Researcher: The target is the albicidin resistance protein from Enterobacteriaceae.

Target sequence: MLIQVGELAKRAGLTVRTLHHYEQTGLLTPSARSEAGYRLYNLSAVQRLHMIKALAQAGLTLATIKDYLDRQTLSLPELLTQQIDMLNAQLRGCWQAARPTIGAARGAGERQ

Starting nanobody: QVQLQESGGGLVQAGGSLRLSCAASGRTDSIYQMGWFRKAPGKEREFVAAIFWNDGSTYYADSVKGRFAFSRDNAKNTVYLQMNSLKPEDTAVYYCVALVLPEGSTYFFSFEYYWGQGTQVTVSS

Computed backbone of the complex, before any changes:
């Protein structure tokens, strides 16, 4: 299976420009090029994009996502815990009195 | 939902040529890509070539680049694999494959493969 960049962007709800950025940063690299030079993505690339989207929806930065996917030195629960800790520190600085009540980490961990 | 009928296989001497055909029928409006795979005895299935239904662009395995040409006849829902400069290592059963990307998936990306029955290509030295 090989999917053209335009179809992949459409189905992922992303722009082709975003997928070009992912290539430039090494987050998601095309699997091949067509005879005309168009970017092509295999099943492994599609699965990686699926994981990138899920982790981004959980609030992880693209740099953290890349590190996780490339090295796999942290488990998914550990990554989500680190994100919660960073978010709480940011909220203490800007939002101390408002006490957020949103359970975002629980939902994100179950979307895989 | 998609039925594939291959033809054009046979016996040919090394250096010769064959043209494989694959006719698609059924829900052909859902086809995203057509391709050829091959299976030789004692080997796993090997990708050969693909053609994208939307724009006719092609992609080839390195082992066949410059020797094989994949084309489509839009009027007949038929694709062709022109195989030139054939070598004994090209001997295999060749399978036509249709890749369908269904709409309305519960996951962001899903796909289905439909396979033809295969056609034998034998290249003698």
């Amino acid at each position: 299976m090989l999917i053209q960049v335009g179809e992949l962007a459409k189905r992922a709800g992303l722009t082709v420009r975003t997928l070009h950025h992912y290539e430039q940063t090494g987050l998601l690299t095309p699997s091949a090029r067509s005879e005309a030079g168009y970017r092509l993505y295999n099943l492994s690339a599609v699965q990686r994009l699926h994981m990138i989207k899920a982790l981004a929806q959980a609030g992880l930065t693209l740099a953290t996502i890349k590190d996780y996917l490339d090295r796999q030195t942290l488990s998914l629960p550990e990554l989500l815990t680190q994100q919660i800790d960073m978010l709480n520190a940011q909220l203490r600085g800007c939002w101390q009195a408002a006490r957020p009540t949103i359970g975002a980490a629980r939902g994100a961990g179950e979307r895989q | 939902q998609v039925q594939l009928q291959e033809s054009g296989g046979g016996l040919v001497q090394a250096g010769g040529s064959l043209r494989l055909s694959c006719a698609a029928s059924g829900r052909t409006d859902s086809i995203y890509q057509m391709g050829w795979f091959r299976k030789a005895p004692g080997k796993e299935r090997e990708f050969v070539a693909a053609i994208f239904w939307n724009d006719g662009s092609t992609y080839y395995a390195d082992s066949v680049k410059g020797r094989f040409a994949f084309s489509r006849d839009n009027a007949k829902n038929t694709v062709y694999l022109q195989m030139n400069s054939l070598k004994p290592e090209d001997t295999a059963v060749y399978y036509c494959v249709a890749l369908v990307l269904p709409e309305g998936s519960t996951y962001f990306f899903s796909f289905e493969y439909y396979w033809g029955q295969g056609t034998q290509v034998t290249v003698s030295s």

Modeller: Nothing here rests on measured binding; every structure and outcome is a prediction.

Researcher: Numbering sequentially along each chain, take Ser110Gly in the binder's CDR3. Does the prediction sort it as stronger, weaker or unchanged?

Modeller: Weaker. Glycine removes a hydroxyl and loosens the backbone, but neither version settles into a reliable pose, so contacts cannot explain the drop. The starting design remains the running best.

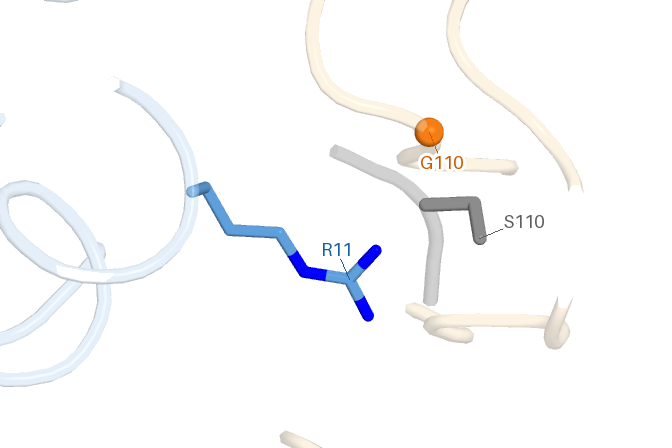
Ser110Gly near target Arg11, with the old side chain in gray, the new one in orange and target residues in blue. Each close-up shows one of several predicted models, with close polar atoms joined by dashes; the text follows the consensus of the predictions, so the two can differ.

Researcher: Is it true that Tyr59Ile, in CDR2, would leave binding unaffected?

Modeller: No, predicted binding drops. A branched aliphatic side chain replaces an aromatic ring and its hydroxyl. The binder's placement is uncertain with either, so I cannot point to a lost interaction.

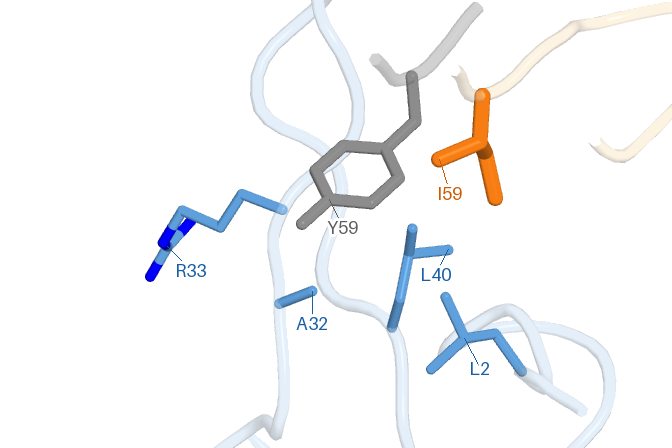
Tyr59Ile with target Leu2, Ala32, Arg33 and Leu40.

Researcher: Would Phe52Arg, also in CDR2, count as affinity-maturing?

Modeller: No, it erodes predicted affinity. It exchanges a hydrophobic ring for a long, positively charged side chain, and there is still no dependable pose to interpret.

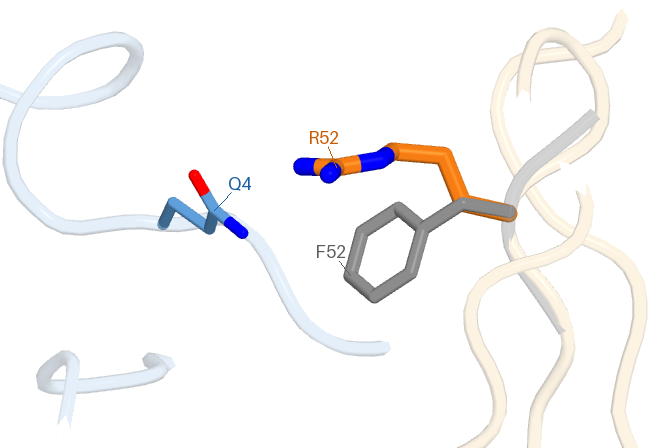
Phe52Arg with target Gln4, the old binder laid onto the new pose.

Researcher: Tell me plainly whether Phe52Leu helps or harms.

Modeller: It harms predicted binding. Leucine keeps the hydrophobic character but lacks the flat ring. That may matter, though the docking is too uncertain to show why.

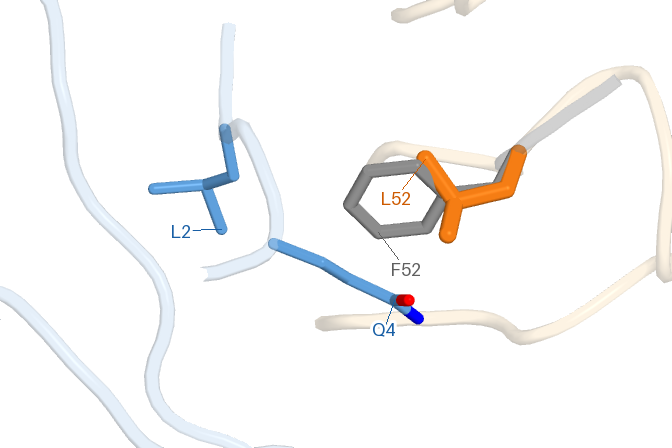
Phe52Leu with target Leu2 and Gln4, the old binder laid onto the new pose.

Researcher: Where does Phe52Asp fall: stronger, weaker or no change?

Modeller: Weaker, as modelled. A short, acidic side chain does not settle the pose either. None of these mutations is kept, and the starting design is still the running best.

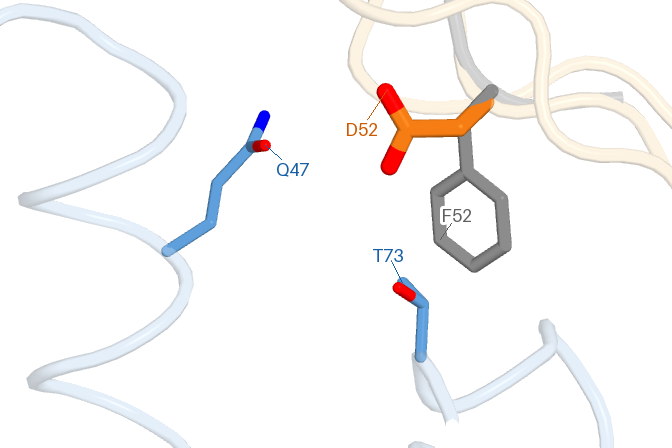
Phe52Asp with target Gln47 and Thr73, the old binder laid onto the new pose.

Researcher: Would Leu99Asn, in CDR3, leave binding as it is?

Modeller: No, predicted binding rises sharply, and this becomes the running best. The binder now takes up a definite pose, yet Asn99 only grazes the target's Met1. Such a light contact hardly explains the gain. Perhaps a polar residue here lets CDR3 adopt a shape that fits the target's N-terminus, but that is an inference.

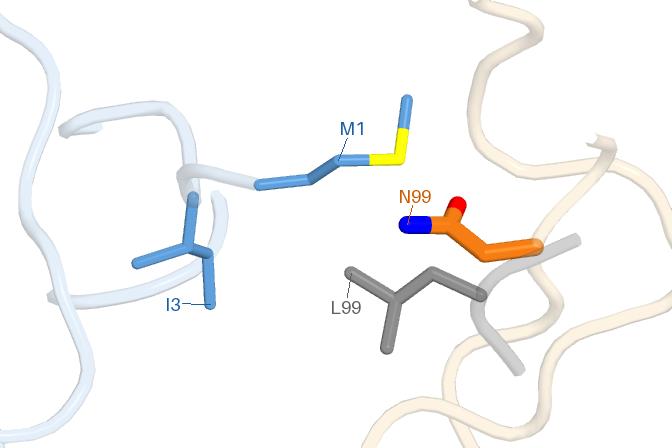
Leu99Asn with target Met1 and Ile3.

Researcher: On that background, does Tyr59Gln mature affinity?

Modeller: No, it erodes predicted affinity badly, and we keep tyrosine. In the running best, Tyr59 hydrogen-bonds to the backbone of target Leu2 and rests against the side chains of Leu2 and Leu40. With glutamine, the pose becomes unreliable. An amide can form hydrogen bonds, but it probably cannot replace a broad ring against those leucines.

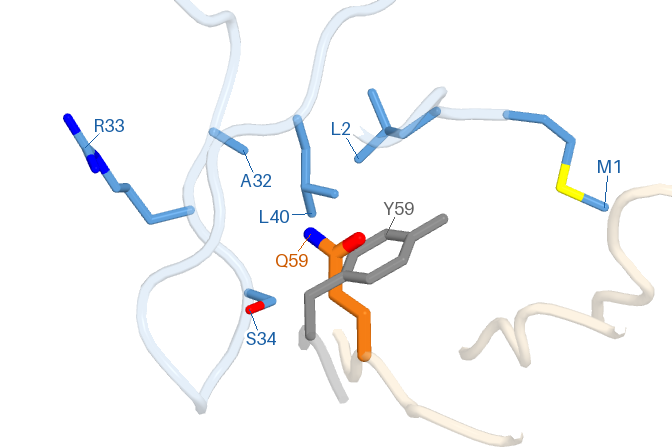
Tyr59Gln with target Met1, Leu2, Ala32, Arg33, Ser34 and Leu40.

Researcher: Does Gly35Thr, in the binder's CDR1, help or harm?

Modeller: It harms predicted binding severely, so glycine stays. Gly35 brushes target Met1, whereas threonine makes no lasting target contact. The binder's Gln33 and Phe37 both lose Met1, and its Tyr32 loses a hydrogen bond to target Gln4. New contacts, from binder Ser57 to Gln4 and from binder Tyr59 to target Ala32, do not compensate. Glycine likely leaves room for Met1 to nestle among the surrounding side chains.

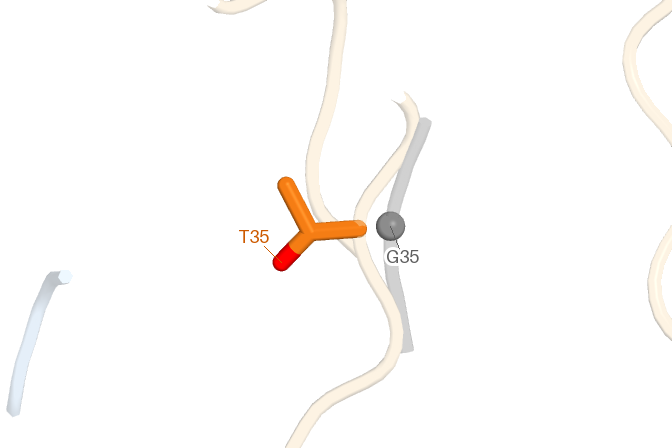
Gly35Thr, the old binder laid onto the new pose, with no target residue close enough to draw.

Researcher: Sort Ser57Asp, in CDR2: stronger, weaker or unchanged?

Modeller: Stronger in the prediction, and it is carried forward with Asn99. Serine only skims target Gln4 and Ser34. Aspartate hydrogen-bonds to Ser34 and to the backbone of Ala36, and also lies against Ala36. Its carboxylate seems well suited to accepting hydrogen bonds where that target strand runs into a loop, apparently outweighing the loss of the bond between binder Asn54 and Gln4.

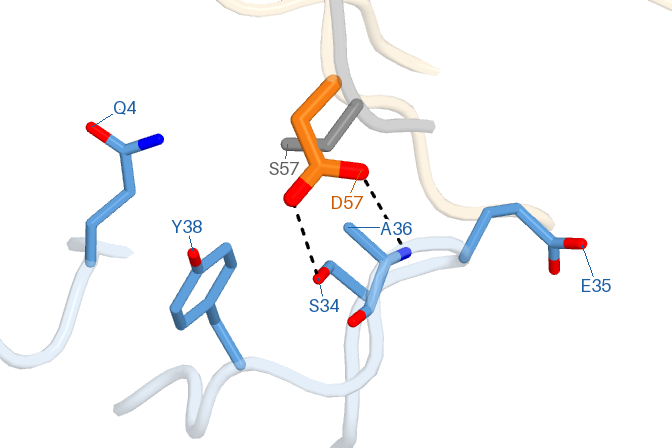
Ser57Asp with target Gln4, Ser34, Glu35, Ala36 and Tyr38.

Researcher: Is it true that Tyr32Met, in CDR1, would make no difference?

Modeller: No, predicted binding falls steeply, and the running best is unchanged. Tyr32 sits against target Ile3 and Glu7 and hydrogen-bonds to both the backbone and the side chain of Gln4. With methionine, no trustworthy pose remains. Methionine is hydrophobic but has neither a rigid ring nor a hydroxyl, which suggests this site needs shape and polarity together.

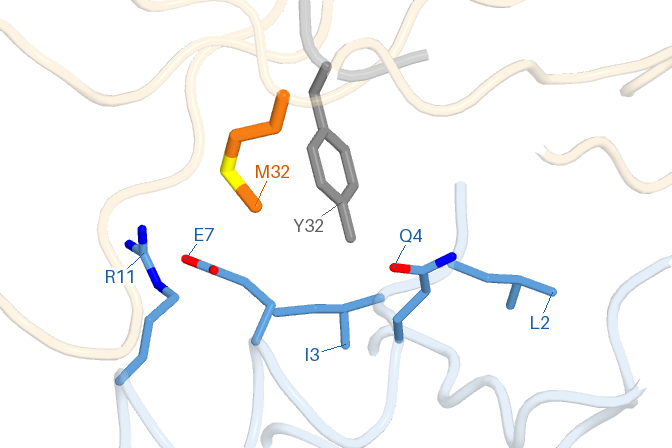
Tyr32Met with target Leu2, Ile3, Gln4, Glu7 and Arg11.

Researcher: Would you call Pro102Glu, in CDR3, affinity-maturing?

Modeller: Yes, it matures predicted affinity and joins Asn99 and Asp57 in the running best. Proline's backbone hydrogen-bonds to target Arg11, while glutamate makes only glancing contact with that arginine, so I would not credit a salt bridge. Other binder residues gain packing: Tyr32 on Gln4, Tyr107 on Gln47 and Phe108 on Arg11. Meanwhile, Asn99 leaves Met1 and Leu101 leaves Ile3. Removing proline's backbone restraint may let the loop seat its aromatic rings better against the target's helices.

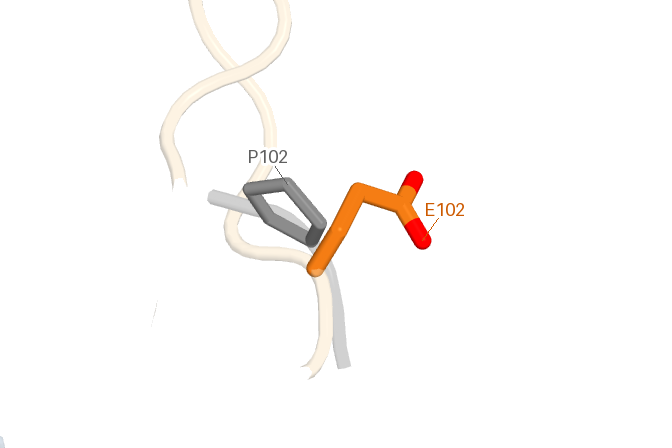
Pro102Glu, with no target residue close enough to draw.

Researcher: Plainly, does Leu101Gly, next door in CDR3, help or harm?

Modeller: It harms predicted binding, so leucine stays. Leu101 lies against Glu7 and Arg11 on a target helix, while glycine just grazes Arg11. The binder also loses packing of Tyr32 on Gln4, Tyr107 on Gln47 and Phe108 on Lys53, although Asn99 regains Met1 and Phe111 reaches Arg11. Even charged residues have hydrocarbon stems, and leucine probably uses these to brace the loop.

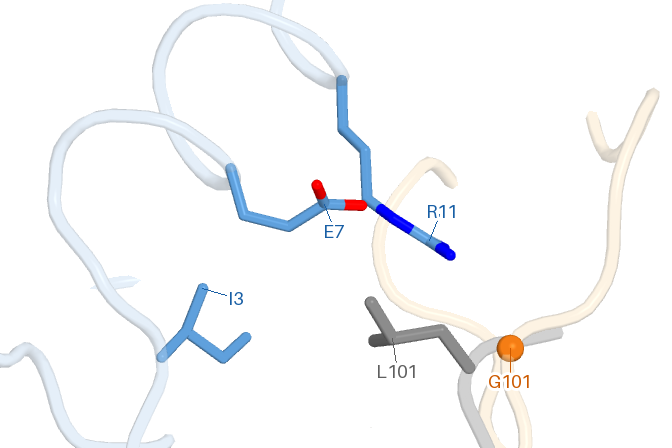
Leu101Gly with target Ile3, Glu7 and Arg11.

Researcher: Which bin takes Phe111Trp, in CDR3: stronger, weaker or no change?

Modeller: No real change is predicted, and the running best keeps phenylalanine. Phe111 covers target Leu2 and Ile3. Tryptophan preserves both and extends to Met1. Binder Asn99 also picks up Met1, while binder Leu101 trades Glu7 for Ile3. This hydrophobic patch appears to accept either ring, and touching more of the target does not automatically improve a design.

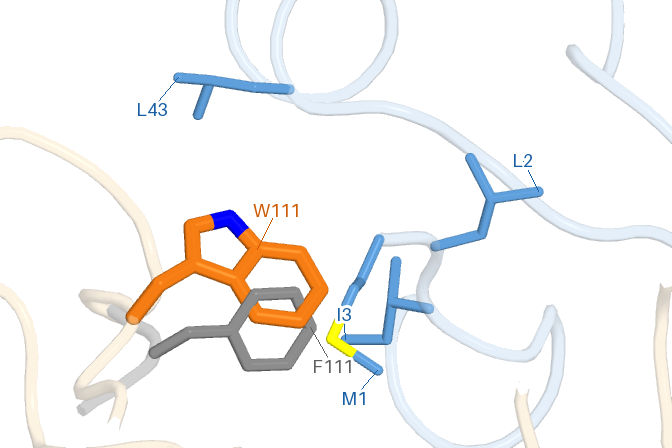
Phe111Trp with target Met1, Leu2, Ile3 and Leu43.

Researcher: Would Tyr59Asn, in CDR2, leave binding unaffected?

Modeller: No, predicted binding drops a long way, and the mutation is discarded. Asparagine still touches target Leu40, but gives up tyrosine's packing on Leu2 and its hydrogen bond to that residue's backbone. The pose shifts, and binder Tyr32 loses its packing on Gln4. With isoleucine and glutamine also faring worse, the likely requirement is tyrosine's combination of reach, ring and hydroxyl.

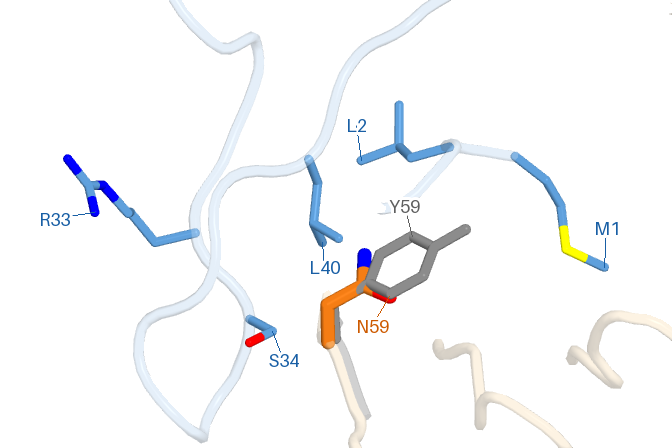
Tyr59Asn with target Met1, Leu2, Arg33, Ser34 and Leu40.

Researcher: Does Phe52Asp mature affinity when made on the current running best?

Modeller: No, it erodes predicted affinity heavily, so Phe52 stays. This time there is a pose to compare against: the ring rests on target Gln4 and Leu40. With aspartate, the binder no longer docks convincingly. Arginine and leucine also did worse on the starting design, so I infer that the flat aromatic face matters, beyond simply being large or hydrophobic.

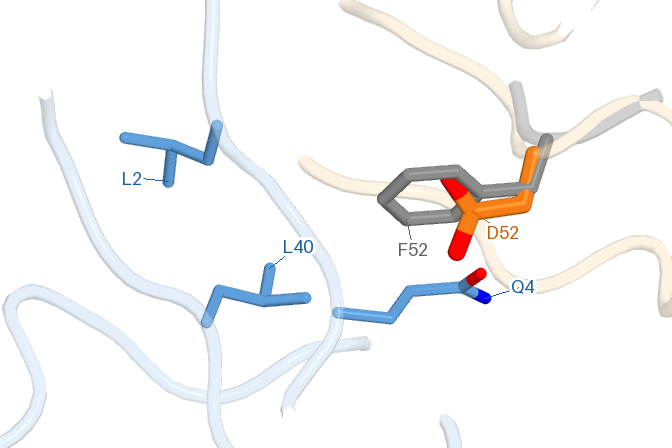
Phe52Asp with target Leu2, Gln4 and Leu40, the variant laid onto the earlier design's pose.

Researcher: Tell me whether Asp29Ser, in CDR1, helps or harms.

Modeller: Neither, really, according to the prediction. Neither aspartate nor serine keeps up any contact with the target, which fits the charge here making little difference. The running best retains Asp29.

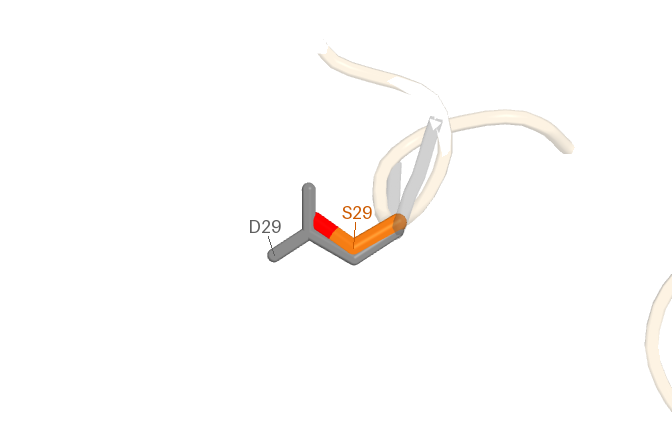
Asp29Ser, with no target residue close enough to draw.

Researcher: Which design comes out best overall?

Modeller: The one carrying Leu99Asn, Ser57Asp and Pro102Glu. Its predicted binding is far better than that of the starting design, and its modelled interface is well defined.

Final sequence: QVQLQESGGGLVQAGGSLRLSCAASGRTDSIYQMGWFRKAPGKEREFVAAIFWNDGDTYYADSVKGRFAFSRDNAKNTVYLQMNSLKPEDTAVYYCVANVLEEGSTYFFSFEYYWGQGTQVTVSS

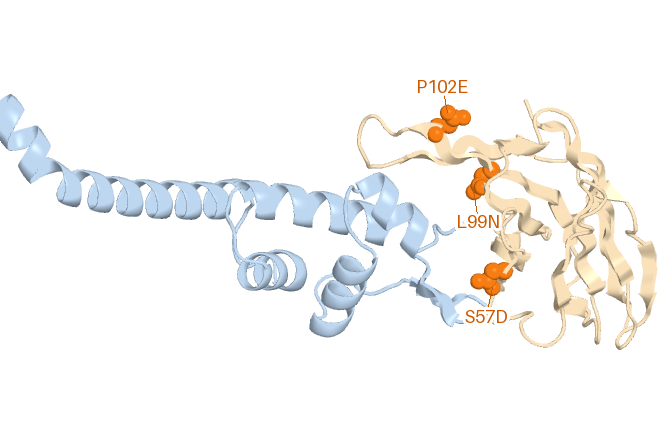
The whole final complex, with the target in pale blue, the binder in pale orange and the side chains that differ from the start as orange spheres.

Researcher: What does this target want from a binder?

Modeller: The predictions favor a binder that wraps the target's N-terminal residues in aromatic and hydrophobic side chains and secures them with hydrogen bonds. Binder Gln33, Phe37, Val97 and Tyr113 surround Met1, with Gly35 apparently leaving space. Tyr59 grips Leu2 and Leu40, Phe52 lies on Gln4 and Leu40, and Tyr32 spans Ile3, Gln4 and Glu7. Position 111 covers Leu2 and Ile3 about equally well with phenylalanine or tryptophan.

At the target's Ser34 and Ala36, they favor a short hydrogen-bond acceptor, the binder's Asp57. Against the helices, they favor leucine at binder position 101, with Asn99 and Glu102 probably helping through loop shape. The binder's Tyr107, Phe108 and Phe109 also cover helical surface, including Val46, Gln47, Leu49 and His50, though no round tests those rings directly.

The predictions argue against replacing the binder's rings at 32, 52 and 59 with nonaromatic side chains, adding bulk at 35, or trimming 101 to glycine. Whether any of these designs really binds remains unknown.